User: A lone arginine stands out among the mostly hydrophobic side chains at this site on bL21, a protein of the bacterial large ribosomal subunit. What makes a nanobody suit that surface?

Target: MYAIIESGGMQFRVEPGLKLNVPRIQAEEGDPVKLDRVMLVADGEKVSVGNPLVEGASVDAQVVEHGRGSKITVYKRKKRKGYEKTIGHRQDYTRIEIKSINT

Starting nanobody: QVQLQESGGGLVQAGGSLRLSCKASGITGSIILMTWYRQAPGKERELVALILNGVFKFTVDSVKGRFTISRDNVQNTVYLEMNNLKPEDTAVYYCNALPSGEVLAYWGQGTQVTVSS

A model of the two together, with the target as the first chain:
């Protein structure tokens, strides 16, 4: 059983036990989080498709940690000592662990 | 790196037809889900159609019977055949793809469809 969720303008395939980084969620480490933007749920041959969201579906997760890293590193070339990497905007993220998919 | 390229948009009269294409490149495996979304000015992006595992197809009620999704596995391309187009179908159409074994889905840049009355 897996779901497609939308978080921070991005879409993710999730299943129970998965740990993933998503755009920063306002919550504390260890807190439960309910992800209510579920676009699709696949359970064997049964597929529920949202328009836009699967009604009554949610994903329970737990915050593992917050961090700051680049999901997208933007390089600008500067004429100093050859090729230079210009670090773009760093993306704050929240690492979550998927606990359950509720339908 | 995965890249999606939509094509086939344009201006068409009501009742006309268009075929949208979404070609995926940089894929090292199969794609488990390909989805068409659309976004009209001032509205939220909405689902139009999807194909899961190359066999399960879904289209939303507002376009059912008029739009058909299909996939060419050889070319890693998904199509949206749009028939009997109506002015309310005017939107930017986006392709979304989820490769096998990946968590993150990828977006195309979008292609404009304009249906004149």
């Amino acid at each position: 059983m897996y779901a497609i969720i939308e978080s921070g303008g991005m879409q993710f395939r999730v299943e129970p036990g998965l740990k993933l980084n998503v755009p920063r969620i306002q919550a504390e480490e260890g807190d439960p989080v309910k992800l209510d933007r579920v676009m699709l749920v696949a359970d064997g041959e049964k597929v529920s498709v949202g328009n836009p969201l699967v009604e009554g579906a949610s994903v329970d997760a737990q915050v593992v940690e917050h961090g700051r890293g680049s999901k997208i590193t933007v390089y600008k070339r500067k004429k100093r000592k050859g090729y230079e990497k210009t670090i773009g905007h760093r993306q704050d993220y929240t690492r979550i662990e998927i606990k359950s998919i509720n339908t | 790196q995965v890249q999606l390229q939509e094509s086939g948009g344009g201006l068409v009269q009501a009742g006309g037809s268009l075929r949208l294409s979404c070609k995926a490149s940089g894929i090292t495996g199969s794609i488990i889900l390909m989805t068409w979304y659309r976004q009209a000015p001032g509205k939220e992006r909405e689902l139009v159609a999807l194909i899961l595992n190359g066999v399960f197809k879904f289209t939303v009620d507002s376009v059912k019977g008029r739009f058909t999704i299909s996939r060419d596995n050889v070319q890693n391309t998904v199509y949206l055949e749009m028939n009997n187009l109506k002015p309310e179908d005017t939107a930017v159409y986006y392709c979304n793809a989820l490769p096998s074994g990946e968590v993150l889905a990828y977006w195309g840049q979008g292609t404009q469809v304009t249906v004149s009355s």

Advisor: The arginine is the target's R13, on a face formed mainly by strands. All structures and binding effects here are computed predictions, not measurements. Numbering runs sequentially along each chain, with no antibody scheme. Every mutation is in the nanobody, and each mutant is built on and compared with the running best, initially the starting design.

User: F58 in CDR2 rests on the target's V49. What does F58D do?

Advisor: The mutant is far less likely to bind, by the model, and has no reliable pose. Aspartate probably puts a charge against a valine that offers it no partner.

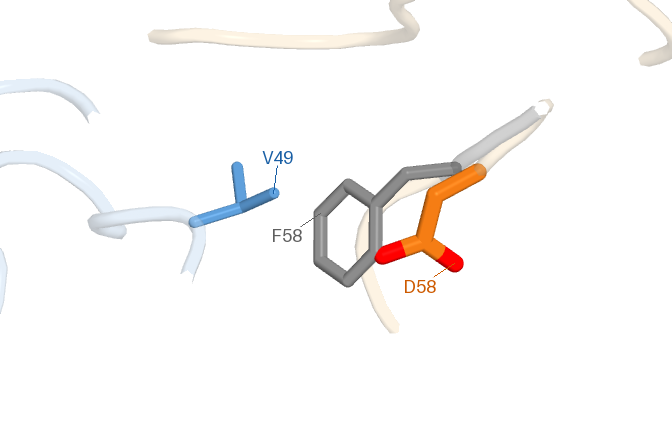
F58D near the target's V49, with old side chains gray, new ones orange and target residues blue. Each close-up shows one of several predicted models, with close polar atoms joined by dashes; a bond that most other predictions lack is treated as absent in the text.

User: How about V103W? This CDR3 valine touches the target's F12 and L18 and makes a backbone hydrogen bond with R13.

Advisor: It is inferior by the score, and its placement is uncertain. Tryptophan may be too bulky where the two backbones meet.

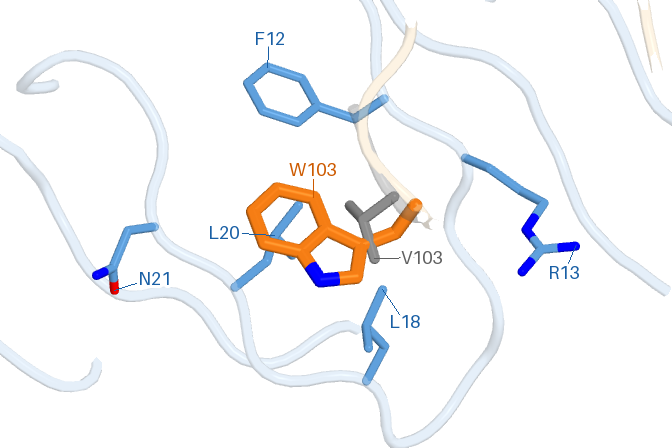
V103W with the target's F12, R13 and L18.

User: L52 in CDR2 lies against the target's V47. And L52F?

Advisor: By the model, binding becomes much less likely. No dependable pose emerges, perhaps because a rigid ring fits poorly in the leucine's place.

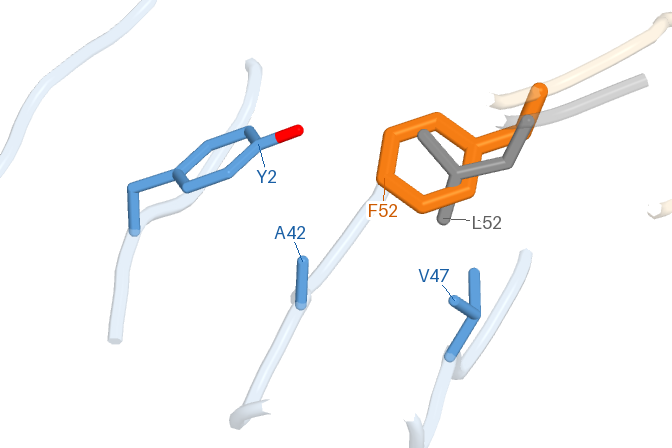
L52F with the target's Y2, A42 and V47.

User: What of L50F, at another CDR2 leucine, which touches the target's V49?

Advisor: This one is far inferior by the score, with no settled pose. Leucine's shape seems to matter here, beyond being hydrophobic.

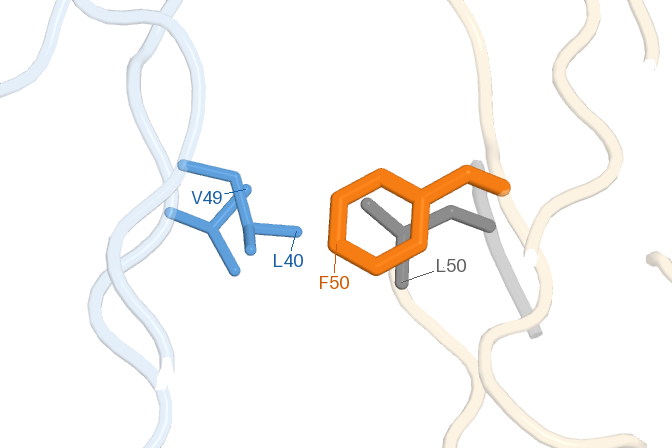
L50F with the target's L40 and V49.

User: And if L50E replaces that V49 contact with an acid?

Advisor: The model makes it less likely to bind. The nanobody adopts a different pose, where E50 packs against and hydrogen-bonds to the target's Y2 and forms a salt bridge with R13. Those contacts apparently do not make up for leaving the original arrangement.

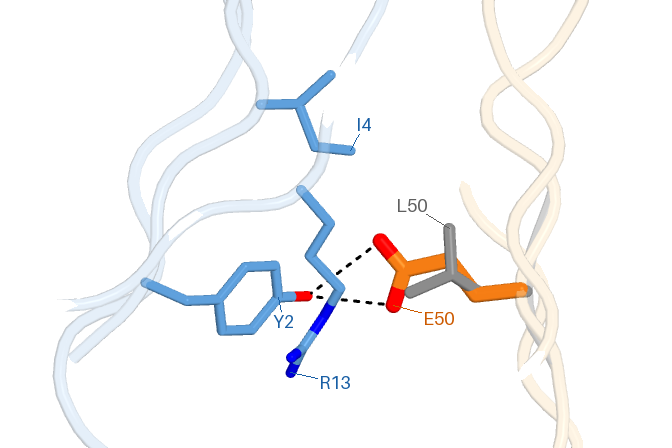
L50E with the target's Y2, I4 and R13.

User: Back at F58, on the target's V49, what happens with F58T?

Advisor: The score rates it far inferior, and the pose is unresolved. Threonine is uncharged but may be too short to cover the valine.

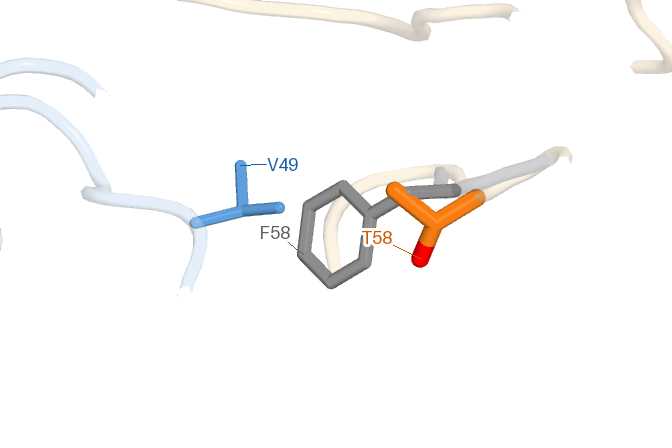
F58T near the target's V49.

User: What about L52A with F58H, changing the contacts with the target's V47 and V49?

Advisor: The pair is much less likely to bind, by the model, and cannot be placed reliably. Reduced hydrophobic cover is a plausible cause, but the two effects cannot be separated.

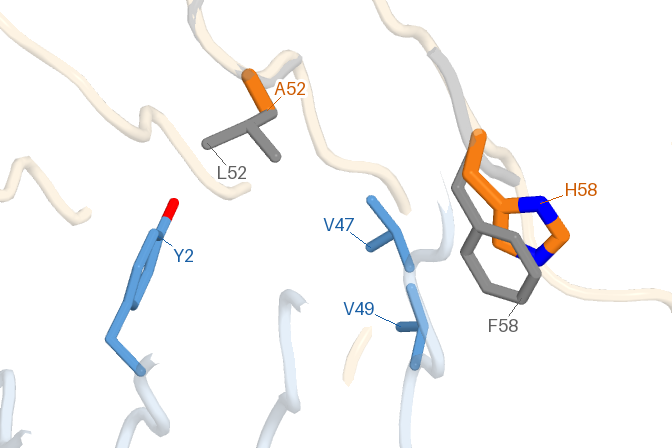
L52A and F58H with the target's Y2, V47 and V49.

User: A105 in CDR3 makes a backbone hydrogen bond with the target's Q11. How does A105F fare?

Advisor: It is superior by the score and becomes the running best. F105 packs against the target's I4, Q11 and F12, while the nanobody's N96 gains a hydrogen bond to Q11. The ring probably fills space that alanine leaves open.

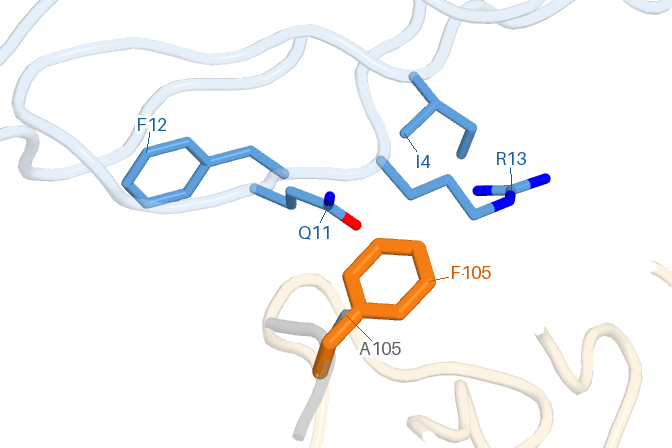
A105F with the target's I4, Q11, F12 and R13.

User: L50 and F58 both touch the target's V49. What do L50N and F58L do together?

Advisor: They leave the nanobody far less likely to bind, by the model, with no trustworthy pose. Polar asparagine may suit the valine poorly, though either mutation could be responsible.

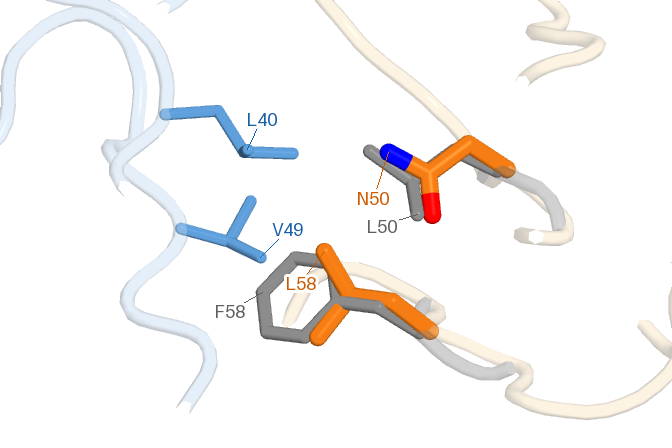
L50N and F58L with the target's L40 and V49.

User: And F58M with F105S? The first ring touches the target's V49, the second I4, Q11 and F12.

Advisor: By the score, this mutant is far inferior. Its pose is uncertain, possibly because packing thins in two places at once. F105 stays.

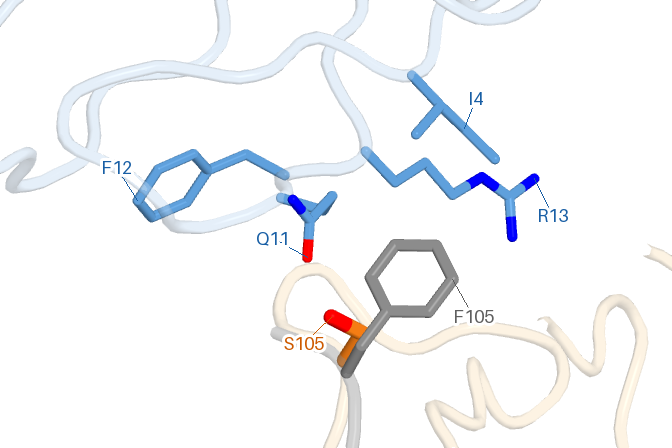
F105S with the target's I4, Q11, F12 and R13.

User: I32 in CDR1 only grazes the target's Y2 and R13. What comes of I32E?

Advisor: The mutant is more likely to bind, by the model, and takes over as the running best. E32 forms a salt bridge with R13 and a hydrogen bond to Y2, although the nanobody's L33 loses its packing on I4. Unlike E50, this acid reaches both partners from the existing pose, which probably explains the difference.

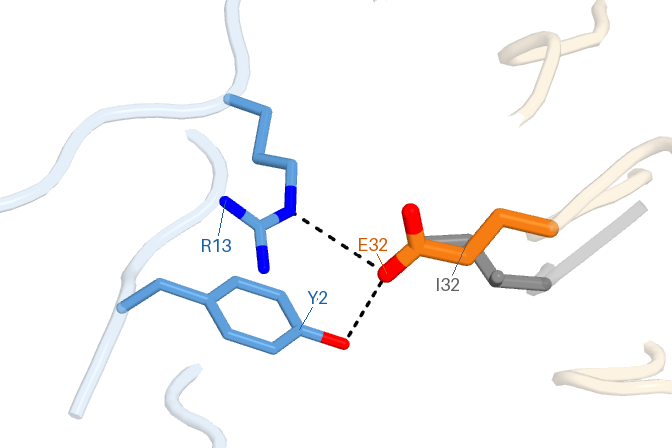
I32E with the target's Y2 and R13.

User: What about F58M with N96Q? F58 touches the target's V49, and N96 in CDR3 hydrogen-bonds to Q11.

Advisor: The score is about level, so neither is kept. M58 and Q96 preserve those contacts. The nanobody's E32 gains packing on Y2, while its L104 and W107 lose theirs on M10 and Q11, respectively. In this setting, position 58 can do without a ring.

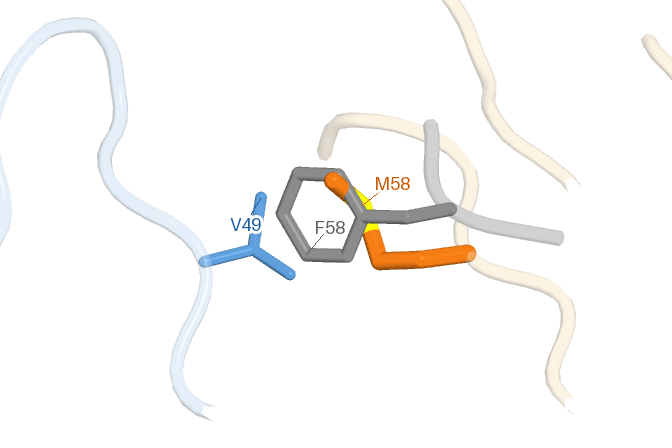
F58M beside the target's V49.

User: And F58H with F105A? F58 covers the target's V49, while F105 touches I4, Q11 and F12 and bonds to Q11's backbone.

Advisor: It is about as likely to bind, by the model, and the running best stands. H58 packs on V49, and A105 keeps the backbone bond and some Q11 packing. The nanobody's N96 loses its bond to Q11, but L33 now touches I4 and L40, and W107 bonds to the backbone of the target's G9. These gains may offset the missing ring at 105.

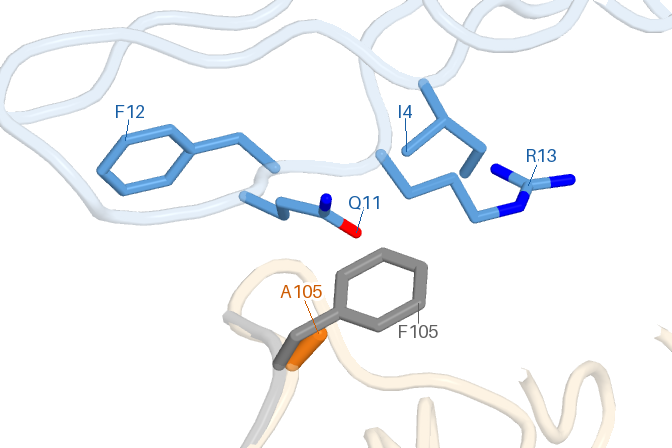
F105A with the target's I4, Q11, F12 and R13.

User: L98 in CDR3 leans on the target's R13. What does L98R give?

Advisor: A mutant far inferior by the score, without a credible pose. Repulsion between the two arginines is the likely reason.

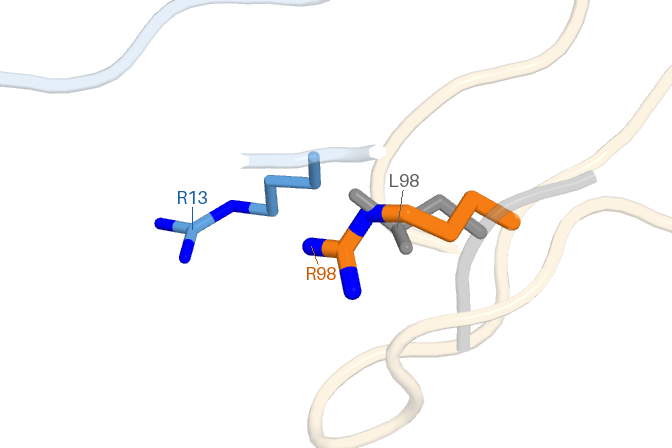
L98R near the target's R13.

User: F56 in CDR2 spans the target's V47 and V49. How does F56R compare?

Advisor: Binding is less likely, by the model. R56 forms a salt bridge with the target's E45 and bonds to its backbone. The nanobody's L47 gains contact with V49, but its L52 leaves V47 and its E44 comes close to the target's like-charged E6. Lost packing and repulsion seem to outweigh the new bonds.

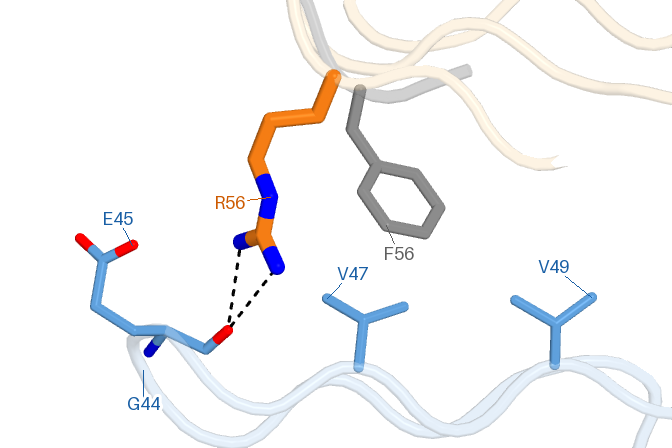
F56R with the target's E45, V47 and V49.

User: What about L33I with F56W? L33 in CDR1 hardly reaches the target's I4, and F56 lies on V47 and V49.

Advisor: Together they are superior by the score, and both enter the running best. I33 packs on I4 and W56 covers both valines, though the nanobody's E32 loses its bond to Y2. Closer hydrophobic packing probably helps, but neither mutation can be credited alone.

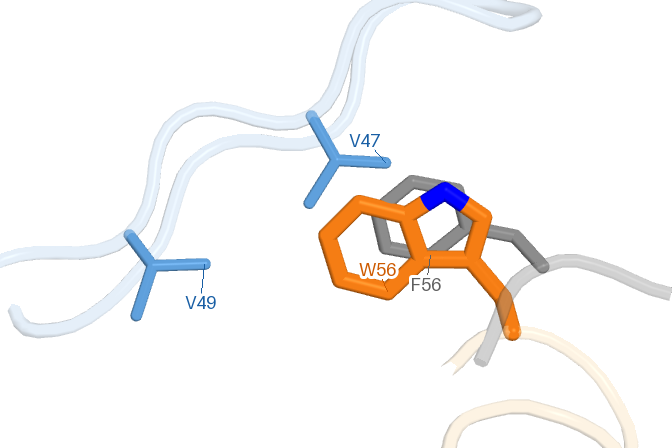
F56W with the target's V47 and V49.

User: G26 in CDR1 has no steady contact with the target. What does G26W do?

Advisor: By the score, it is essentially unchanged, and the mutation is not kept. W26 makes no lasting contact either, so its bulk presumably has nothing to act on.

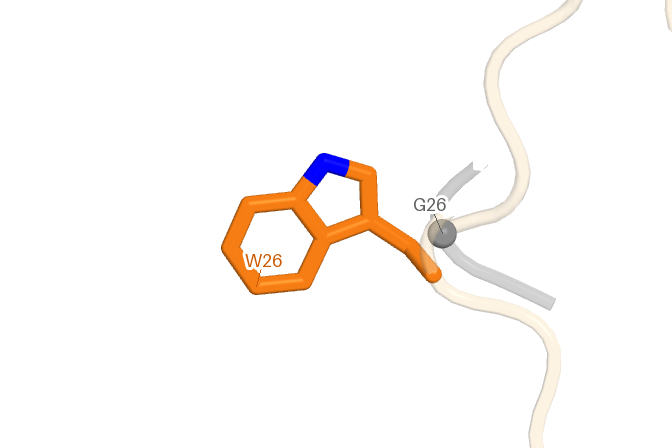
G26W, with no target residue close enough to be drawn.

User: Which design is best overall?

Advisor: The one carrying I32E, L33I, F56W and A105F. By the model, it is far more likely to bind than the start, and its interface is predicted with confidence.

Final nanobody: QVQLQESGGGLVQAGGSLRLSCKASGITGSIEIMTWYRQAPGKERELVALILNGVWKFTVDSVKGRFTISRDNVQNTVYLEMNNLKPEDTAVYYCNALPSGEVLFYWGQGTQVTVSS

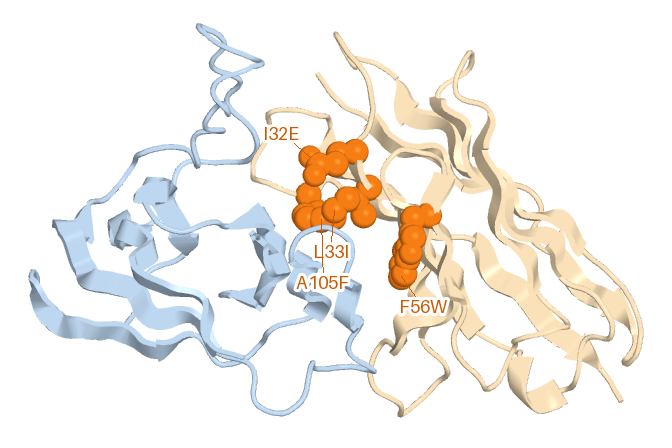
The final complex, target pale blue and nanobody pale orange, with the mutated side chains as orange spheres.

User: So what does this target want from a binder?

Advisor: The predictions favor hydrophobic cover for the target's V47 and V49: leucines at nanobody positions 50 and 52, a large aromatic at 56, and phenylalanine at 58, where methionine or histidine is tolerated in some combinations. They favor an acid at 32 and leucine at 98 beside the target's R13, and isoleucine at 33 against I4.

In CDR3, the favored design has compact V103 on the target's F12 and L18, L104 on M10 and F12, and F105 on I4, Q11 and F12, with backbone bonds to R13 and Q11. The nanobody's Y37, N96 and W107 also meet Q11, and its R45 pairs with E6, though these contacts are not tested individually.

The predictions disfavor charges at 50, 56 or 58, threonine at 58, arginine at 98, and bulky rings at 50, 52 or 103. A new salt bridge appears to help when it fits the existing pose and spares the packing on the two valines.